Researcher: A tyrosine sits on a helix of this site, among hydrophobic side chains and several aspartates. The target is an HPt domain-containing protein from Imperialibacter, possibly just one domain of it, and the binder is a nanobody.

Target: MNTAVTLEQPKPLNIDFSIYTDDDQEFKKELCLLLVDNVKELHAALQESVQAGNLATFSATCHKVAVSIDMIDDHHVNTLIEKVKDAFYAQHPLLIAQYTSRLSAALLQLVIDIEAEIAMR

Starting nanobody: QVQLVESGGGSAQPGGSLRLSCAVSGSIFSIRAFGWFRQAPGKQRELVARIIAGLDLTNYADSVKGRFTISRDNGWNTVYLQSNSLKPEDSAVYYCNVIARDPSDGRLRDYWGQGTQVTVSS

The predicted pose of the binder on its target:
Amino acid sequence: MNTAVTLEQPKPLNIDFSIYTDDDQEFKKELCLLLVDNVKELHAALQESVQAGNLATFSATCHKVAVSIDMIDDHHVNTLIEKVKDAFYAQHPLLIAQYTSRLSAALLQLVIDIEAEIAMR
Amino acid sequence: QVQLVESGGGSAQPGGSLRLSCAVSGSIFSIRAFGWFRQAPGKQRELVARIIAGLDLTNYADSVKGRFTISRDNGWNTVYLQSNSLKPEDSAVYYCNVIARDPSDGRLRDYWGQGTQVTVSS
């Protein structure tokens, strides 16, 4: 069922872009595009792990993109990552469904938030 | 405390090469970026190169693209600047920079070395 879910407006990120990019806007765009790609990869890995019924792909991708996730430092996303891992470890079908759905939505919102940084001046 | 120690500076002829090194020591966690900056007499300090830790992402000043390469060793807190095809306008004090979280308050901070002189004969 898809009620017309309006994604929230872009939210401020925790990243201090000026310290990393020295106010170089083309480099900031390059960094943001890389972060978006990594978040999308993690989102895809989450969906694959849900289909497979195990964390193999999700956990490997978490390791691969760990630097991006640490740089973003979104507490809500970080908490949901841990809750998803805990739910799979506990083999709890309802918690798996609940937390993977919430993490999926949070990752999509995070993409929107990062893409807005590309549009800002 | 975090300490950054540059080495490898010195004199070169035009067209020559130098390899700068920066050793980062102390209680260092969560290094997010390494950088090299330079400052010539009477000029503002400018970015030369930056590498984002753990990402394959580098930024170079236009004046050094194709001539300078920033890199770091895996598992060691050392960053390098391989400076080829040197020109007299590359003469400056070169500063190593690290961006890392301060463990006491979790904030990102810049850490700077004392600088190493590079002089290219005119």

Numbering runs sequentially along each chain, not by an antibody scheme. How should I take the outcomes?

Modeller: Structures and binding effects alike are computed, so treat them as plausible guesses rather than measurements. Each mutant is compared with the parent, the best nanobody so far.

Researcher: What does Thr58 to Leu do in CDR2?

Modeller: It gives a large predicted loss. Thr58 only grazes the target's Phe27, yet the mutant has no reliable binding pose. The contacts don't explain why.

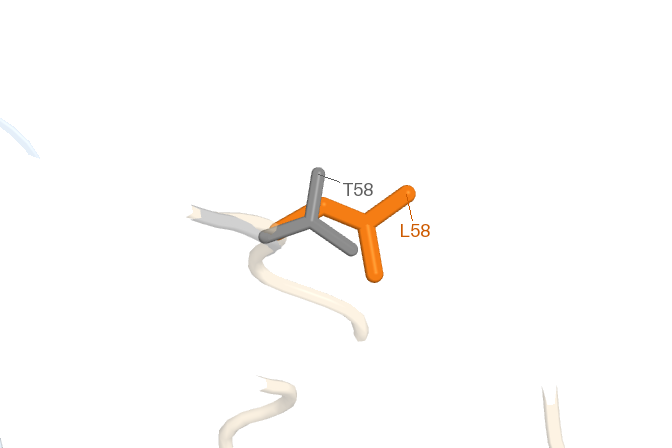
Thr58 to Leu, overlaid on the parent's pose, with the old side chain gray and the new orange; target residues, blue elsewhere, are too distant to appear. Each close-up shows one of several predicted models, with close polar atoms joined by dashes; the text follows the consensus of the predictions, so the two can differ.

Researcher: And Arg50 to His, also in CDR2?

Modeller: Predicted binding is far weaker, with no dependable pose. Arg50 forms a salt bridge with the target's Asp22 and a hydrogen bond to its Tyr20 backbone. Histidine, shorter and mostly neutral, probably cannot supply both.

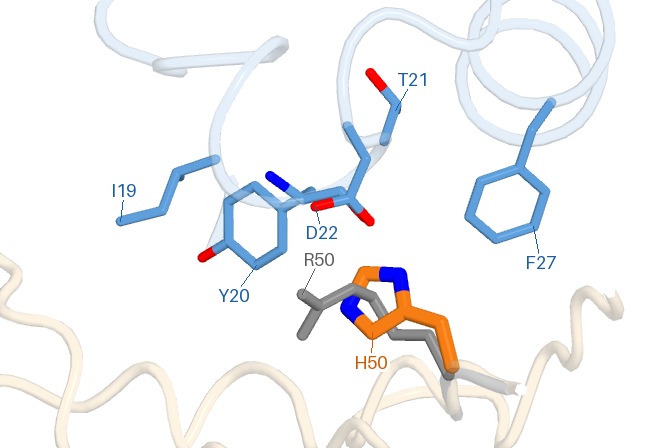
Arg50 to His, overlaid on the parent's pose, near target Tyr20 and Asp22.

Researcher: What about Ala33 to Met in CDR1?

Modeller: The modelled interface improves, and this becomes the parent. Alanine hardly reaches the target's Tyr20, whereas methionine lies against it, plausibly filling a gap. The nanobody's Arg50 gains contacts with target Thr21 and Phe27, though its Leu108 loosens from Tyr20.

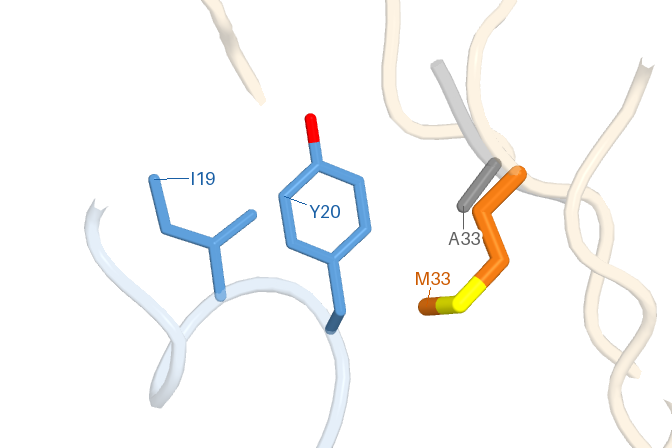
Ala33 to Met beside target Ile19 and Tyr20.

Researcher: Suppose we combine Arg50 to Pro, Asn59 to Gly, Arg101 to Ile and Leu108 to Thr?

Modeller: That is a large predicted loss, leaving no trustworthy pose. It removes Arg50's network, Asn59's hydrogen bond to target Asp24, and Arg101's salt bridge to target Asp70. Losing so many partners for the aspartates could explain it, but no edit is isolated.

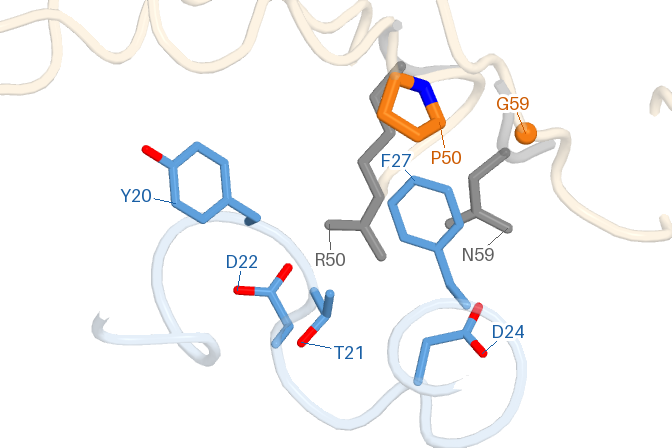
Arg50 to Pro and Asn59 to Gly, overlaid on the parent's pose, near target Asp22, Asp24 and Phe27.

Researcher: And Arg50 to Ala, Leu55 to Phe, Leu57 to Met and Leu108 to Ile together?

Modeller: The modelled interface deteriorates sharply, and no pose is convincing. In the parent, Leu55 covers target Leu34, Val67 and Met71, while Leu57 meets target Phe27, Glu30 and Leu31. Losing Arg50 might suffice, so we learn little about the leucines.

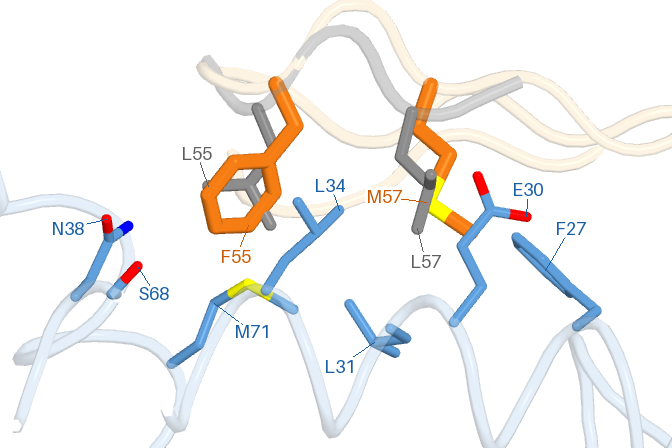
Leu55 to Phe and Leu57 to Met near target Phe27, Leu31, Leu34 and Met71.

Researcher: How does Arg101 to Lys fare in CDR3?

Modeller: Predicted binding is stronger, so lysine is carried forward. The salt bridge to target Asp70 fades to a slight touch, while the nanobody's Arg32 gains a hydrogen bond to target Tyr20. The benefit may be indirect.

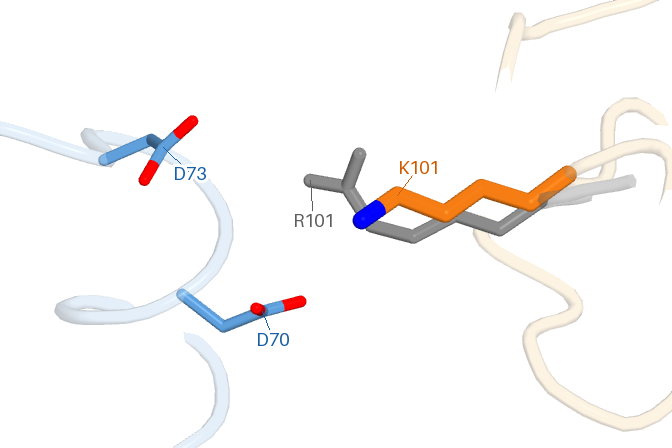
Arg101 to Lys near target Asp70 and Asp73.

Researcher: What happens with Arg32 to Ala in CDR1?

Modeller: There is a large predicted loss. Alanine still touches the target's Tyr20, but gives up the hydrogen bond to it and a salt bridge to Asp70. The nanobody's Arg50 also loses target Asp22. A methyl group seems to offer too little here.

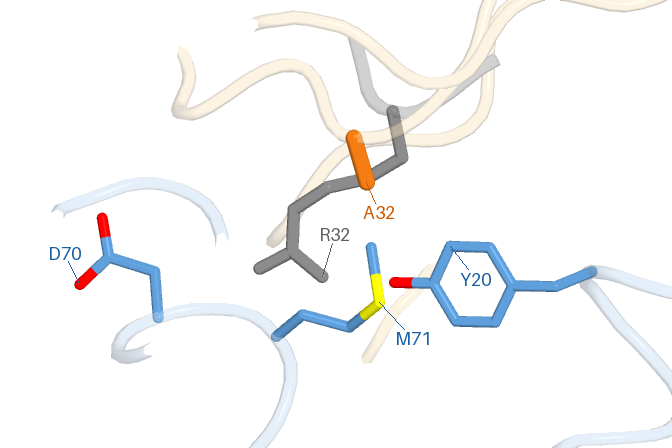
Arg32 to Ala near target Tyr20, Asp70 and Met71.

Researcher: And returning Met33 to Ala?

Modeller: Predicted binding is weaker, so methionine stays. Contact with target Tyr20 dwindles, and Arg50 lets go of target Thr21 and Phe27. New contacts, including a salt bridge from Lys101 to target Asp73, apparently don't compensate.

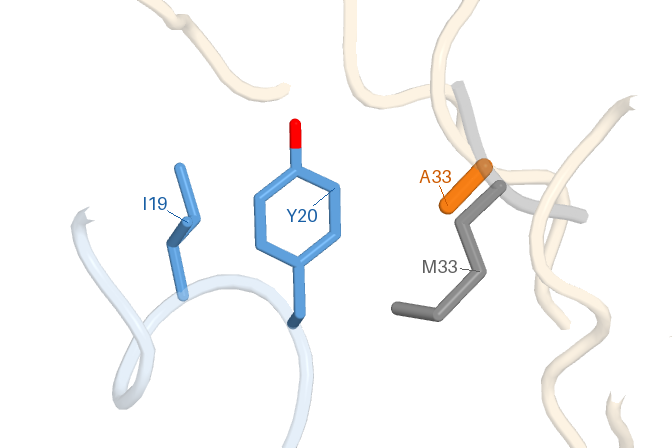
Met33 to Ala beside target Ile19 and Tyr20.

Researcher: What about Arg32 to Leu?

Modeller: It brings a predicted gain and becomes the parent. Leucine keeps contact with target Tyr20 and reaches Val67 and Met71, which the nanobody's Leu55 releases. The nanobody's Ser30 now hydrogen-bonds to target Asp70, and its Trp76 meets Val67. Given alanine's result, position 32 seems to need nonpolar bulk more than charge.

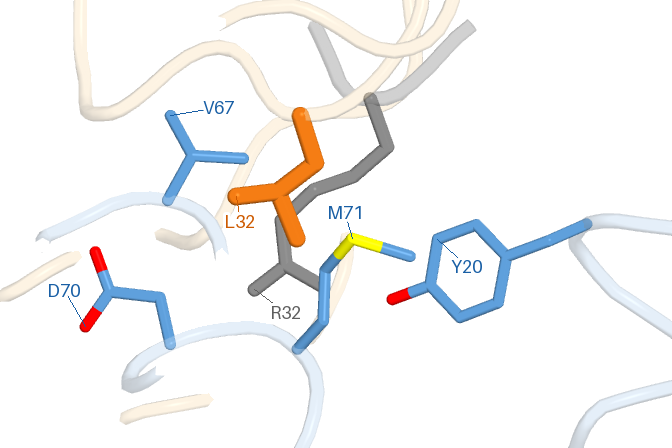
Arg32 to Leu among target Tyr20, Val67, Asp70 and Met71.

Researcher: With Leu32 present, what does Met33 to Ala do?

Modeller: The modelled interface deteriorates again. Alanine only brushes target Tyr20, and Arg50 loses its packing against target Thr21 and Phe27. Methionine may help seat that arginine, and it stays.

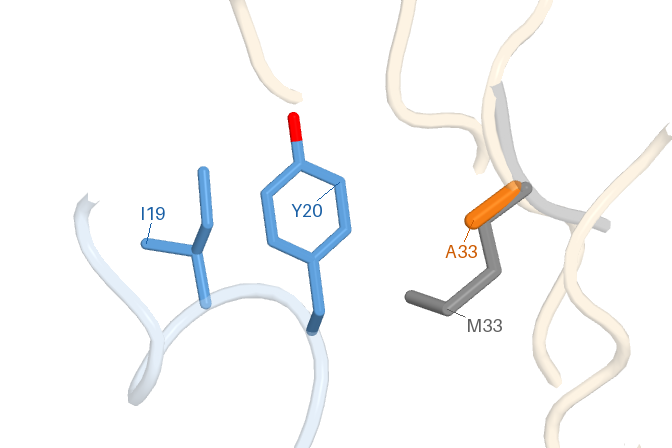
Met33 to Ala near target Ile19 and Tyr20.

Researcher: And Ser30 to Arg in CDR1?

Modeller: Predicted binding is about the same, so the parent stands. Arginine turns the hydrogen bond with target Asp70 into a salt bridge and lies along Ala66 and Val67. The nanobody's Trp76 loses Val67, perhaps offsetting that.

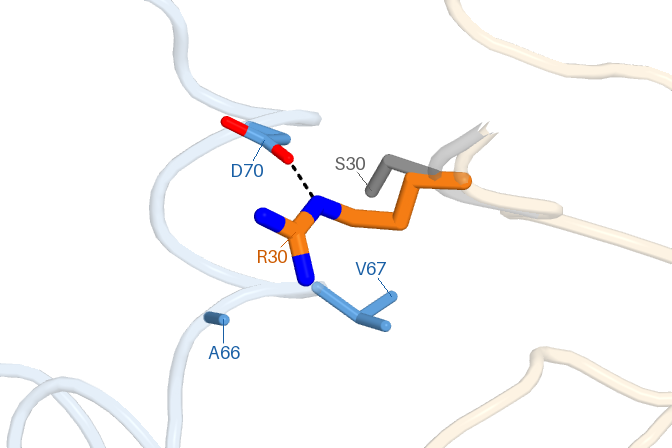
Ser30 to Arg near target Ala66, Val67 and Asp70.

Researcher: What about the nanobody's Phe34 to Tyr?

Modeller: The prediction is essentially unchanged, and phenylalanine stays. Neither ring makes lasting contact with the target, so the hydroxyl has no evident partner there. Trp76 again leaves target Val67.

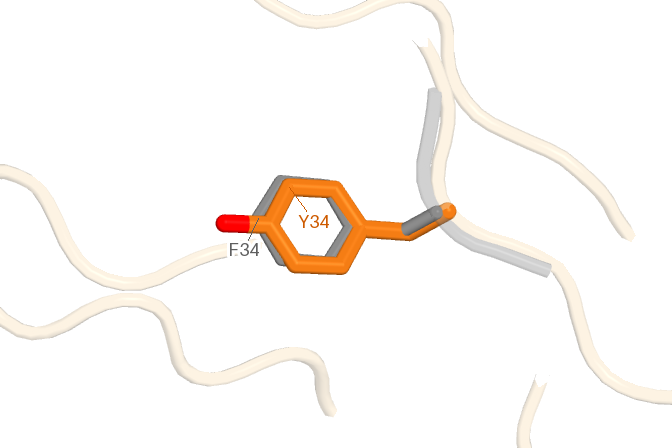
Phe34 to Tyr, with no target residue near enough to draw.

Researcher: How does Asn59 to His fare in CDR2?

Modeller: Predicted binding is much weaker. Histidine keeps both the hydrogen bond to target Asp24 and the contact with Phe27, but Leu55 loses target Leu34 and Trp76 loses Val67. The larger ring may shift the nanobody, though the contacts hardly explain so large a drop.

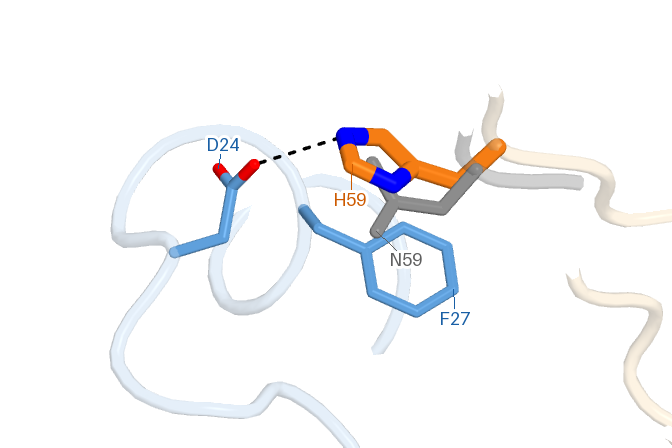
Asn59 to His beside target Asp24 and Phe27.

Researcher: Suppose we combine Ile31 to Pro, Met33 to Ile, Ile52 to Leu and Leu108 to Phe?

Modeller: The modelled interface deteriorates greatly. Pro31, Ile33 and Phe108 all touch target Tyr20, while CDR2's position 52 trades target Tyr20 and Met71 for Leu31. The nanobody's Leu32 cedes Val67 and Met71 to Leu55, and Ser30 loses target Asp70. Crowding around the tyrosine may displace CDR1, but no single edit can be blamed.

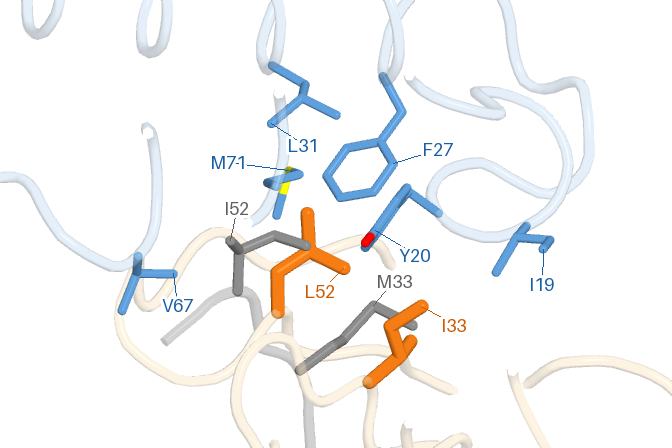
Ile52 to Leu and Met33 to Ile near target Tyr20, Phe27, Leu31 and Met71.

Researcher: And Leu108 to Tyr alone, in CDR3?

Modeller: That gives a large predicted loss. Tyrosine touches target Ile19 as leucine does, but Leu32 again loses target Val67 and Met71, and Ser30 loses Asp70. The phenylalanine mutant shares this pattern, suggesting that a ring here pushes CDR1 out of place.

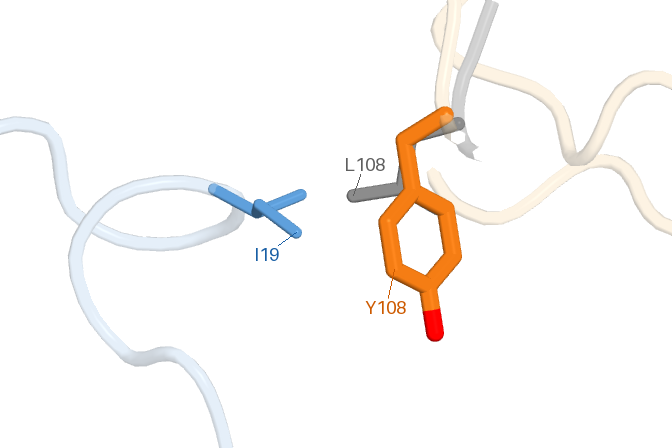
Leu108 to Tyr beside target Ile19, with the parent overlaid on the mutant's pose.

Researcher: What about Ser30 to Arg, Met33 to Ala, Pro103 to Ala and Leu108 to Ile together?

Modeller: Predicted binding is stronger, and all four are kept. Arg30 forms a salt bridge with target Asp70 and rests along Ala66 and Val67. Ala33 now sits against target Tyr20, as does the nanobody's Ile99. Position 108 moves from target Ile19 to Asp73, while Ala103 stays clear of the target. Alone, Arg30 is neutral and Ala33 a predicted loss, and the other two are never isolated, so the credit belongs to the combination.

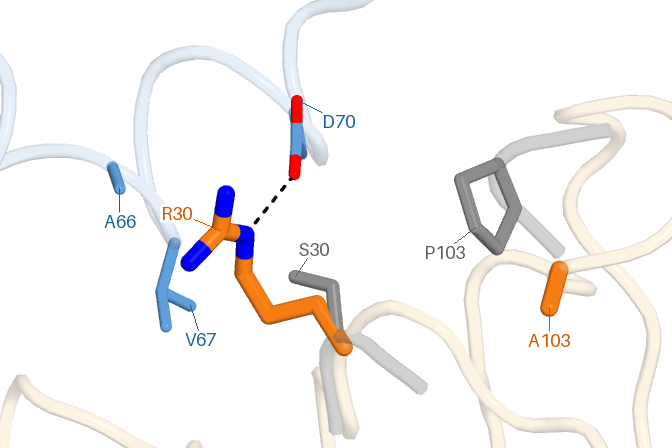
Ser30 to Arg and Pro103 to Ala, with target Ala66, Val67 and Asp70.

Researcher: Which design is best overall?

Modeller: That mutant, with predicted binding far stronger than at the start and a confidently modelled interface. It differs by Arg30, Leu32, Lys101, Ala103 and Ile108.

Final nanobody: QVQLVESGGGSAQPGGSLRLSCAVSGSIFRILAFGWFRQAPGKQRELVARIIAGLDLTNYADSVKGRFTISRDNGWNTVYLQSNSLKPEDSAVYYCNVIAKDASDGRIRDYWGQGTQVTVSS

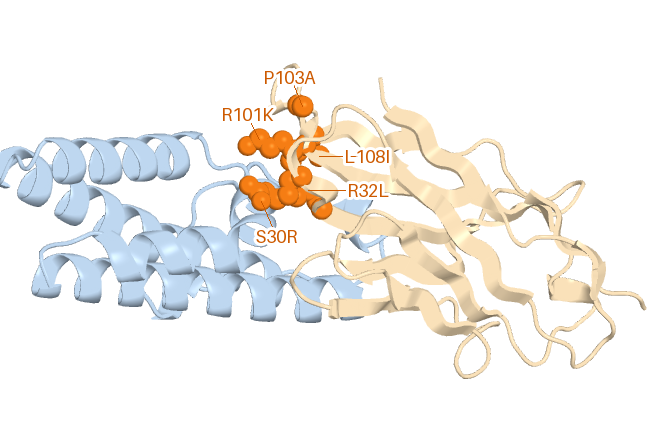
The whole final complex, target pale blue and nanobody pale orange, with side chains that differ from the start as orange spheres.

Researcher: So what does this target want from a binder?

Modeller: The predictions favor nonpolar cover for its helices and polar partners for its aspartates. Target Tyr20, Val67 and Met71 suit leucine at nanobody position 32. Ile52, Leu55 and Leu57 cover the patch around target Phe27 and Leu34, though none is tested alone. Methionine at 33 beats alanine as a single edit, but that depends on context.

Around the edge, the predictions favor Arg50 for target Asp22 and the nearby backbone, and the compact Asn59 for Asp24. Near target Asp70, they prefer lysine to arginine at 101 and accept serine or arginine at 30. They argue against replacing Arg50 or Thr58, shrinking position 32 to alanine, and placing histidine at 59 or an aromatic ring at 108.